# Editing a nanobody against a protein adenylyltransferase

Target adenylyltransferase: MVKKELISRIVPYLERRGVKKISVFGAYARGEENPDSDMDILVEFSGRKSLLDLVKIERELSEFLGINVELLTEKAISPYLIDRIKKEAQLISV

Starting nanobody: QVQLQESGGGLVQAGGSLRLSCAASGRTSSIYEMGWFRQAPGKEREFVAAVDWEDGSTYNADSVKGRFTISRDNAKNTVSLQMNSLKPEDTAVYYCAAAASDDDTDIFAIYWGQGTQVTVSS

Predicted structure:
């Protein structure tokens, strides 16, 4: 489970950038992370984003947290994986 | 949904050229931008180039300006990346990406291909 301190940093940052639904999955959601683990974040965008916007958000959030962040959208995830991801995902903002 | 398939990767000597292609299929009418990213082992994913699907404008990362050219074939829903004057630091897995909207659900998504390896030897 992602700790409340990290949630309090992630959520305001992403919400200011047009993200309306935020979940963490992968190692951080399972409590299996190590110092080199990526943080996998599932997001919904409320408005159109460019590919460059995505990179800027990822890089800025990674620098802010000191953790390598990967942003993913639900529609882009394989139907075979999305059910597994949703079972382990920790919803941190609606 | 949108599916992306990259091709054209391989091994090339420094100073050489490669051309990558990415074919989009599925709900391709919802795409408004396509582009290329790359990731070398142990490094963050890096933006390379993109083309706006509506007005055709392109933009490149500074690290590849003057060497890489992105182009779109609208009739075939294909984006290409011409890579000239390749350097060993261009070695990476190259990913095609597409930004698309779902008008029915008002959700915006970024789709990724599975990647194609480019290796530039010195």
């Amino acid at each position: 489970m992602v700790k409340k301190e990290l949630i309090s940093r992630i959520v305001p940052y992403l919400e200011r950038r047009g993200v309306k639904k935020i979940s963490v999955f992968g190692a951080y959601a399972r409590g299996e992370e190590n110092p080199d683990s990526d943080m996998d974040i599932l997001v919904e965008f409320s408005g159109r984003k460019s590919l460059l916007d995505l990179v800027k958000i990822e890089r800025e959030l990674s620098e802010f947290l000191g953790i390598n962040v990967e942003l993913l959208t639900e529609k882009a995830i394989s139907p075979y994986l999305i059910d597994r991801i949703k079972k382990e995902a920790q919803l941190i903002s609606v | 949904q949108v599916q992306l398939q990259e091709s054209g990767g391989g091994l090339v000597q420094a100073g050489g050229s490669l051309r990558l292609s990415c074919a989009a299929s599925g709900r391709t009418s919802s795409i408004y931008e396509m582009g290329w990213f790359r990731q070398a082992p142990g490094k963050e994913r890096e933006f390379v180039a993109a083309v706006d699907w509506e007005d055709g404008s392109t933009y490149n990362a500074d690290s590849v300006k003057g060497r890489f050219t992105i182009s779109r074939d609208n009739a075939k829903n294909t984006v290409s990346l011409q890579m000239n004057s390749l350097k060993p630091e261009d070695t990476a897995v190259y990913y095609c990406a597409a930004a698309a909207s779902d008008d029915d659900t008002d959700i915006f998504a970024i789709y990724w291909g599975q990647g194609t390896q480019v290796t530039v030897s010195s």

The target site centers on a helical patch of Leu51, Leu52, Leu54 and Val55, flanked by a loop carrying Arg48 and Lys49, and by Lys75 and Ala76. The nanobody covers it with CDR loops and framework side chains.

Structures and binding outcomes here are all computed, not measured. Numbering is sequential along each chain, not by antibody convention. Every variant edits the template, the best nanobody so far.

## Ser101Asn and Tyr111Ala

What happens when CDR3 gains an amide and loses a ring?

Result: The pair is predicted to destabilize the complex. Ser101 has no steady contact, while Tyr111 rests on target Lys75 and Ala76. Alanine offers less packing surface, but the variant cannot be placed reliably, so the cause is uncertain.

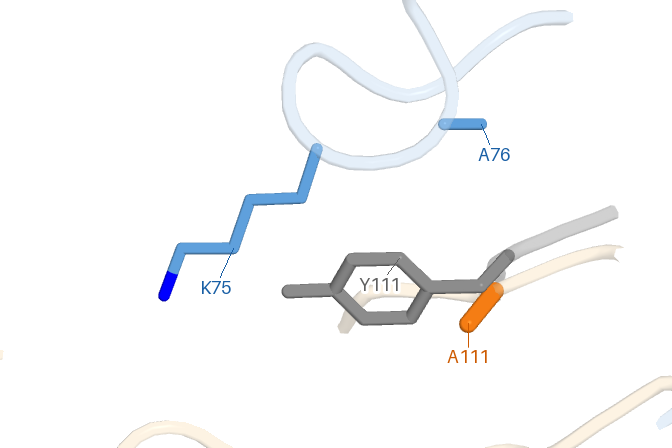
Tyr111Ala beside target Lys75 and Ala76, with the old side chain gray, the new one orange and target residues blue. Throughout, dashed lines are the polar contacts of just the one model drawn; some don't hold up in repeat predictions, and the text doesn't count them.

## Tyr32Trp and Gly35Leu

How do larger side chains fare in CDR1?

Result: Strong destabilization is predicted. Tyr32 lies against target Arg48 and Lys49 and hydrogen-bonds to the Lys49 backbone, while Gly35 grazes target Leu51. No trustworthy pose emerges. Losing the hydroxyl or crowding the glycine's space could be responsible.

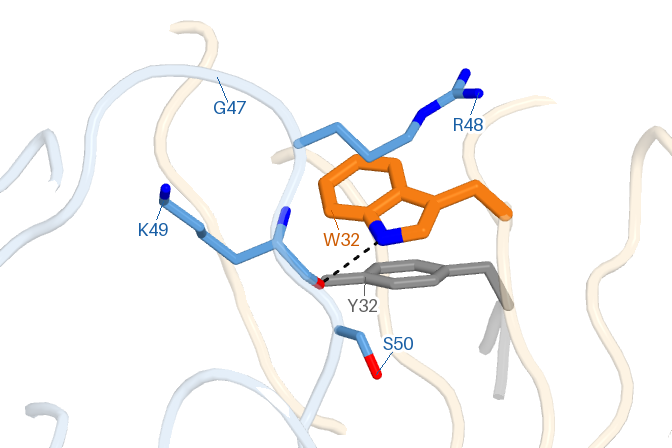
Tyr32Trp with target Gly47, Arg48, Lys49 and Ser50.

## Tyr32Asp and Tyr111His

Can smaller polar residues replace these tyrosines?

Result: These edits are predicted to destabilize the complex severely. An acid near target Arg48 and Lys49 sounds complementary, but aspartate lacks tyrosine's reach and flat face. Histidine also shrinks the ring beside target Lys75. With the pose unresolved, both explanations are tentative.

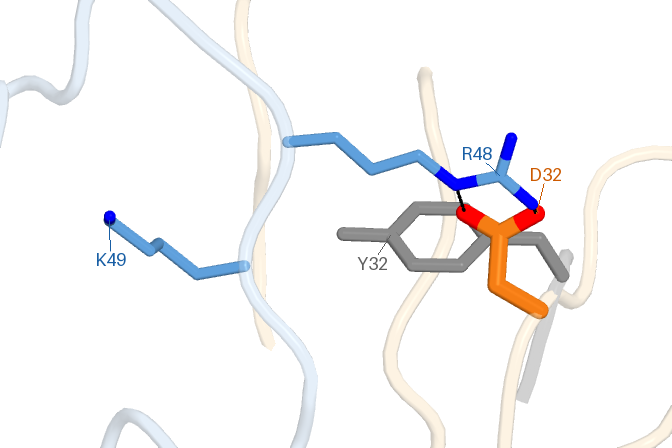
Tyr32Asp near target Arg48 and Lys49.

## Ile107Val and Phe108Ile

What about trimming these CDR3 neighbors?

Result: The model predicts a less stable complex. Val107 gains contact with target Glu44, and Ile108 trades target Ser46 for Phe45 while keeping Gly47 and Arg48. However, nanobody Arg45 loses its salt bridge to target Glu70, and nanobody Arg27 approaches the like-charged target Lys75. These costs may outweigh the new packing.

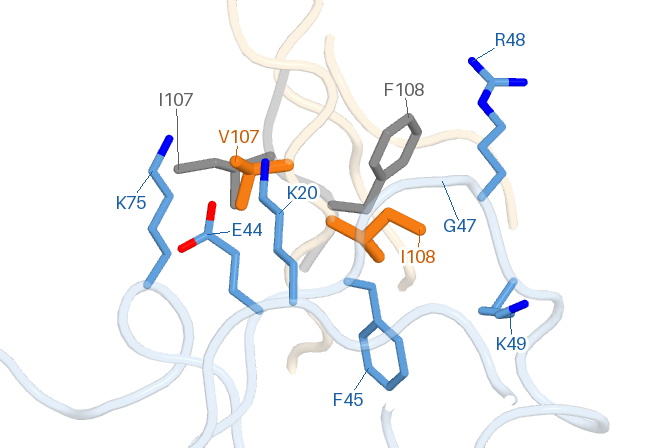
Phe108Ile and Ile107Val amid target Glu44, Phe45, Gly47, Arg48 and Lys49.

## Phe108Trp and Tyr111Ile

What if one CDR3 ring grows and another becomes a branched chain?

Result: Destabilization is predicted. Phe108 lies along target Ser46, Gly47 and Arg48, where tryptophan may fit poorly, and isoleucine may cover target Lys75 less well than tyrosine. The new contacts are too uncertain to tell.

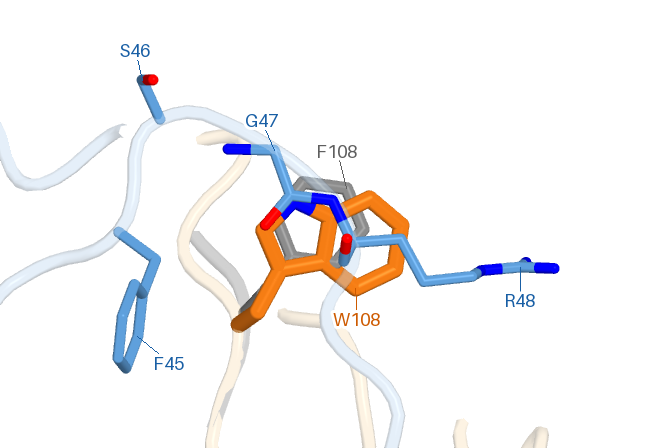
Phe108Trp by target Phe45, Ser46, Gly47 and Arg48.

## Tyr59Gln and Ala97Phe

How does the leucine patch take a CDR2 amide and a CDR3 ring?

Result: The complex is predicted to be far less stable. Tyr59 brushes target Leu52, and Ala97 already meets target Leu51, so phenylalanine may overfill that spot. No dependable pose confirms this.

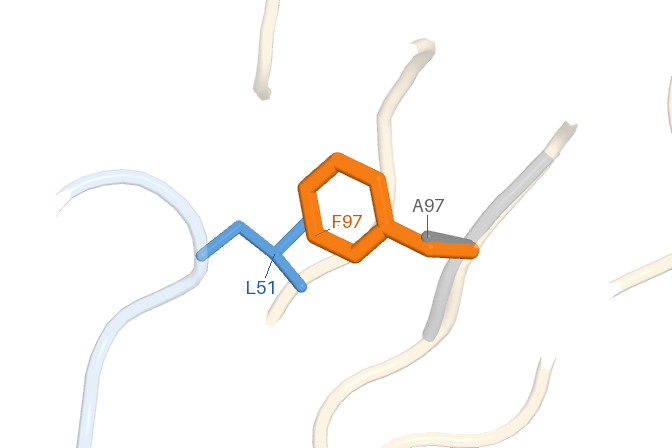
Ala97Phe near target Leu51, with the variant laid onto the template's pose.

## Glu33Ser and Phe108Tyr

What follows from shortening a CDR1 acid and adding a CDR3 hydroxyl?

Result: A large loss of stability is predicted, with no clear binding pose. Glu33 packs against target Ser50 and Leu51 and hydrogen-bonds to the Leu51 backbone, which serine may be too short to reach. Tyr108's hydroxyl could also be hard to accommodate.

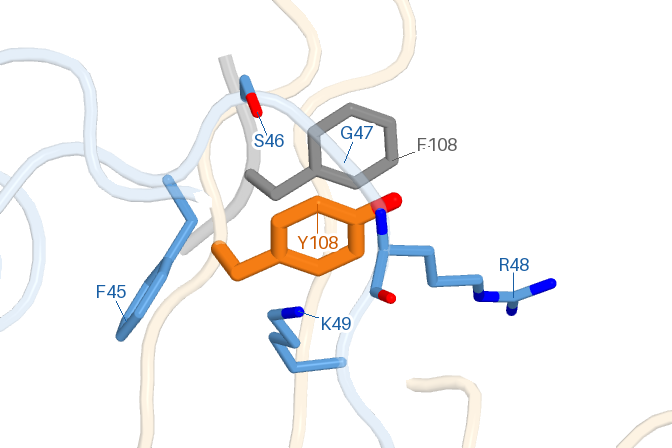
Phe108Tyr along the target stretch from Phe45 to Lys49.

## Ala99Leu and Ile107Thr

What if CDR3 gains hydrophobic bulk at one position and polarity at another?

Result: This pair is predicted to stabilize the complex. Ala99 meets only target Leu51, whereas leucine also reaches Ser50 and Leu54, plausibly filling spare room. Thr107 makes a new contact with target Glu44. The backbones of nanobody Thr105 and Asp106 gain hydrogen bonds to target Lys20 and Gly47, respectively, though Ala97 and Phe108 lose some packing. Neither edit can be credited alone, and both enter the template.

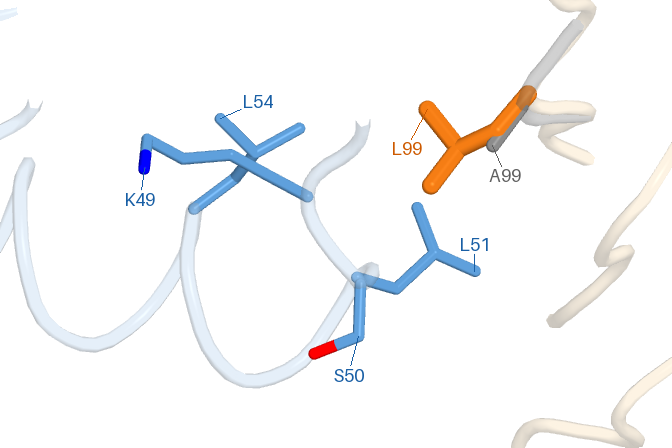
Ala99Leu among target Lys49, Ser50, Leu51 and Leu54.

## Glu33Gln and Thr105Ser

Do conservative swaps in CDR1 and CDR3 matter?

Result: They are predicted to destabilize the complex. Gln33 preserves glutamate's packing and hydrogen bond, but Ser105 loses threonine's backbone bond to target Lys20, and nanobody Tyr32 stops packing against target Lys49. Those losses may explain the drop.

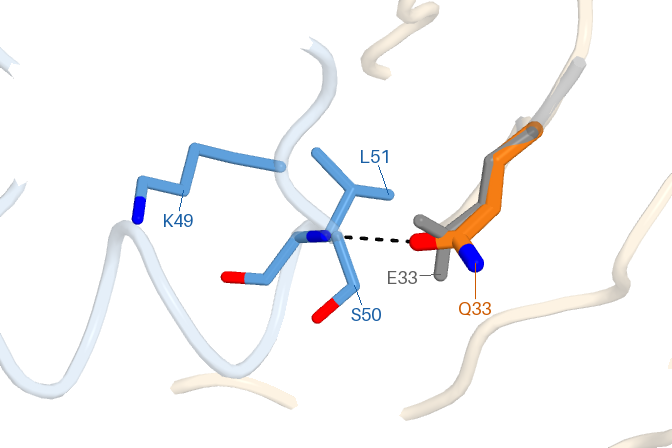
Glu33Gln next to target Lys49, Ser50 and Leu51.

## Ser101Asp and Ala109Ser

What do an added acid and hydroxyl do in CDR3?

Result: Together they are predicted to stabilize the complex. Ser101 only skims target Arg48, but aspartate forms a salt bridge with it. Ser109, like alanine, stays loosely near target Thr73 and Lys75, now also brushing Ala76. Nanobody Asp106 gains a salt bridge to target Lys20, while Asp102 loses its bridge to target Lys75 and Thr105 its backbone bond. Better charge pairing is a plausible cause. Both edits join the template.

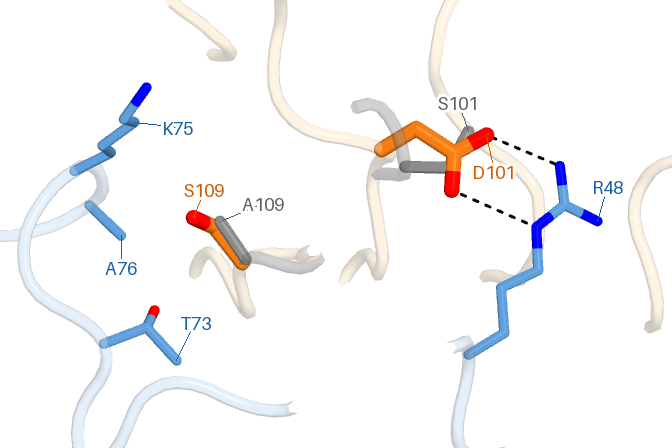
Ala109Ser and Ser101Asp with target Arg48, Thr73, Lys75 and Ala76.

## Phe108Met and Tyr111Phe

How does CDR3 respond to losing a ring and a hydroxyl?

Result: Predicted stability falls. Phe108 now spans target Phe45, Gly47, Arg48, Lys49 and Leu54, of which methionine keeps only Phe45 and Arg48. Nanobody Asp106 also lets go of target Ser46. Phe111 adds packing on target Lys75 and nanobody Asp104 pairs with that lysine, apparently without compensating.

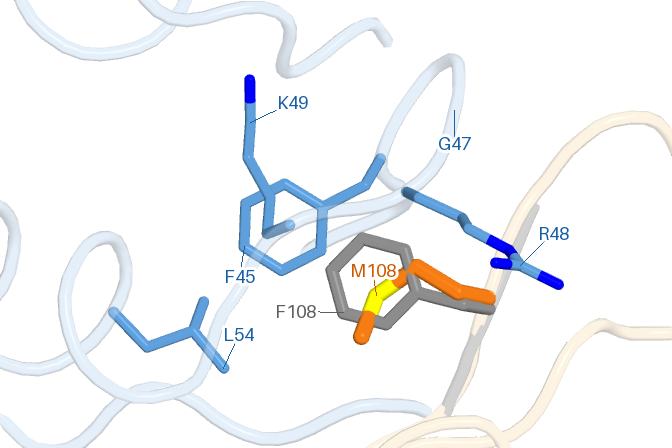
Phe108Met facing target Phe45, Gly47, Arg48, Lys49 and Leu54.

## Glu33Gln and Thr105Ser

What does this pair do in the updated template?

Result: Predicted stability is essentially unchanged, and the template stays. Gln33 again keeps glutamate's contacts, though nanobody Phe47 slips off target Val55. Thr105 now only grazes target Lys20, so serine has no hydrogen bond to forfeit, which may be why the same edits cost less here.

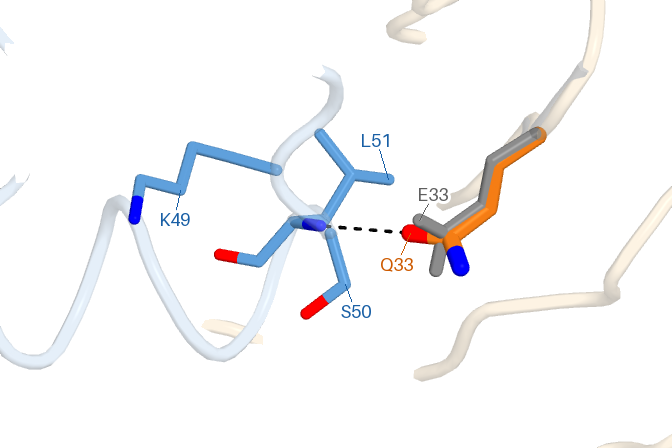
Glu33Gln alongside target Lys49, Ser50 and Leu51.

## Leu99Trp and Ile110Thr

What if CDR3 position 99 grows again while 110 turns polar?

Result: The edits are predicted to destabilize the complex sharply, leaving no reliable pose. Tryptophan may exceed the space leucine fills beside target Leu51 and Leu54. Ile110 bonds to target Thr73 through its backbone, which threonine could also do, though with less hydrophobic surface.

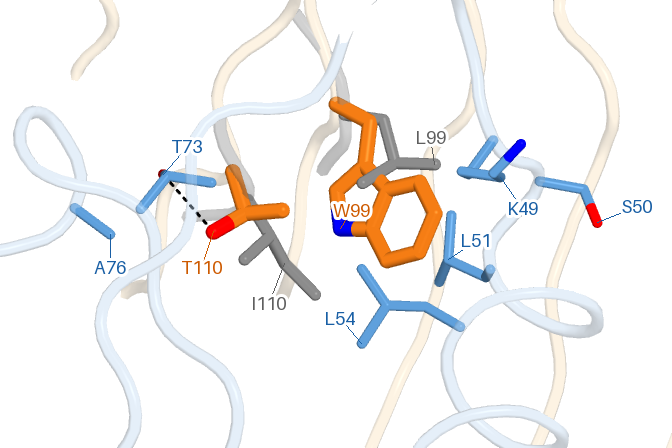
Leu99Trp and Ile110Thr with target Leu51, Leu54, Thr73 and neighbors.

## Asp102Thr and Tyr111Val

How do small branched residues serve at these CDR3 positions?

Result: Major destabilization is predicted. Asp102's contact with target Lys75 gives way to a faint one with Leu72, and Val111 loses tyrosine's hold on target Ala76. The nanobody shifts, breaking Tyr32's bond to target Lys49 and Arg45's salt bridge to target Glu58. The original pair may help set its orientation.

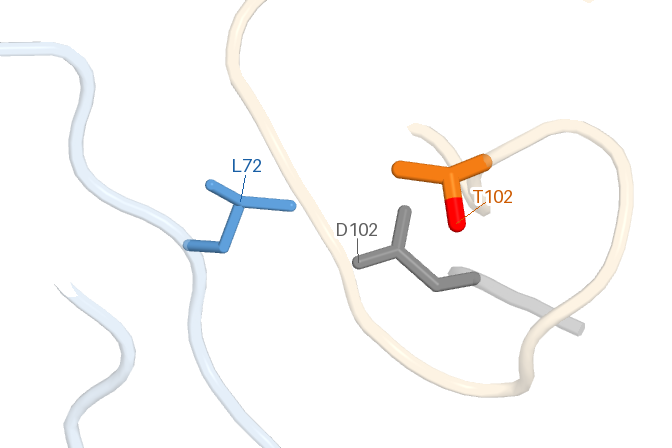
Asp102Thr near target Leu72, with the old binder laid onto the new pose.

## Tyr59Leu and Ser109Thr

What do a CDR2 leucine and an extra CDR3 methyl bring?

Result: This variant is predicted to destabilize the complex. Leu59 keeps tyrosine's contact with target Leu52, and Thr109 sits closer against target Lys75 and Ala76 than serine does. Nanobody Ile110 gains packing too, so the contacts do not explain the outcome.

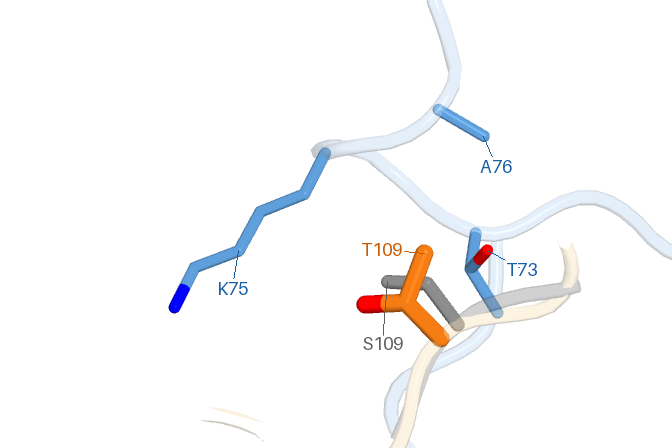
Ser109Thr by target Thr73, Lys75 and Ala76.

## Gly35Val and Glu54Gln

What comes of enlarging the CDR1 glycine and neutralizing a CDR2 acid?

Result: Predicted stability drops steeply, and the pose is undetermined. Valine, like leucine earlier, may crowd the space near target Leu51. Glutamine also removes the charge that pairs nanobody Glu54 with target Arg48.

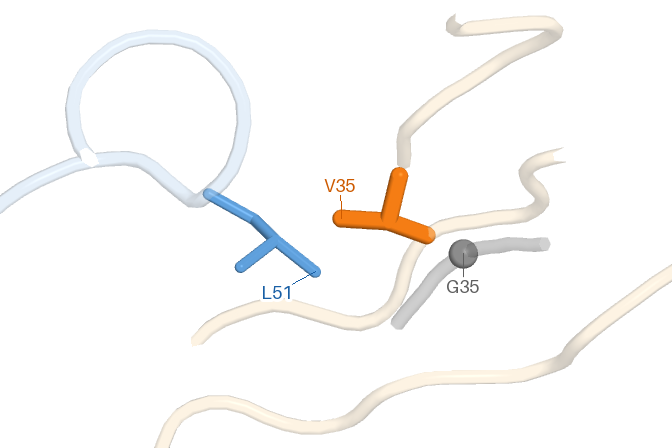
Gly35Val close to target Leu51.

## Tyr32Asp and Asp106Ala

What if CDR1 gains an acid while CDR3 loses one?

Result: Heavy destabilization is predicted, without a credible pose. Asp106 forms a salt bridge with target Lys20 and hydrogen-bonds to Ser46 and Gly47; alanine could keep only backbone bonding. Aspartate at 32 again removes the ring lying against target Arg48. Either loss could matter.

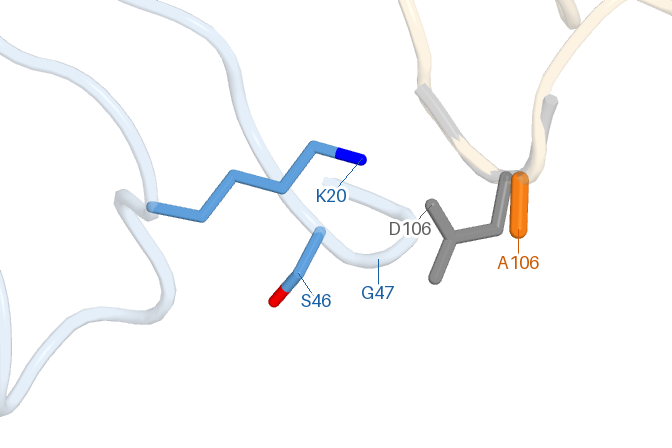
Asp106Ala with target Lys20, Ser46 and Gly47.

## The best design and what the target favors

The best design carries Ala99Leu, Ser101Asp, Ile107Thr and Ala109Ser. It is predicted to form a far more stable complex than the start, with a moderately confident interface.

Final nanobody: QVQLQESGGGLVQAGGSLRLSCAASGRTSSIYEMGWFRQAPGKEREFVAAVDWEDGSTYNADSVKGRFTISRDNAKNTVSLQMNSLKPEDTAVYYCAALADDDDTDTFSIYWGQGTQVTVSS

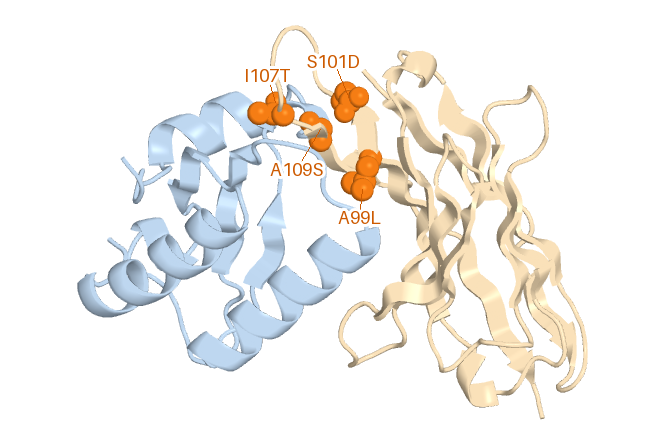
The final complex, target pale blue and nanobody pale orange, with changed side chains as orange spheres.

Because edits came in pairs, individual preferences are inferences. The predictions favor hydrophobic cover for the target's leucine patch, from nanobody Phe37, Phe47, Tyr59 and a medium-sized Leu99. They favor nanobody acids facing the target's positive charges, with Glu54 and Asp101 at Arg48 and Asp106 at Lys20, while nanobody Arg45 pairs with target Glu58.

The favored design also keeps the nanobody's Tyr32, Phe108 and Tyr111 rings, a side chain at 33 able to reach the target's Leu51 backbone, and Ile110's backbone bond to target Thr73. The predictions argue against replacing those rings, adding bulk at nanobody 35 or 97, placing tryptophan at 99, or removing the acids at 54, 102 and 106.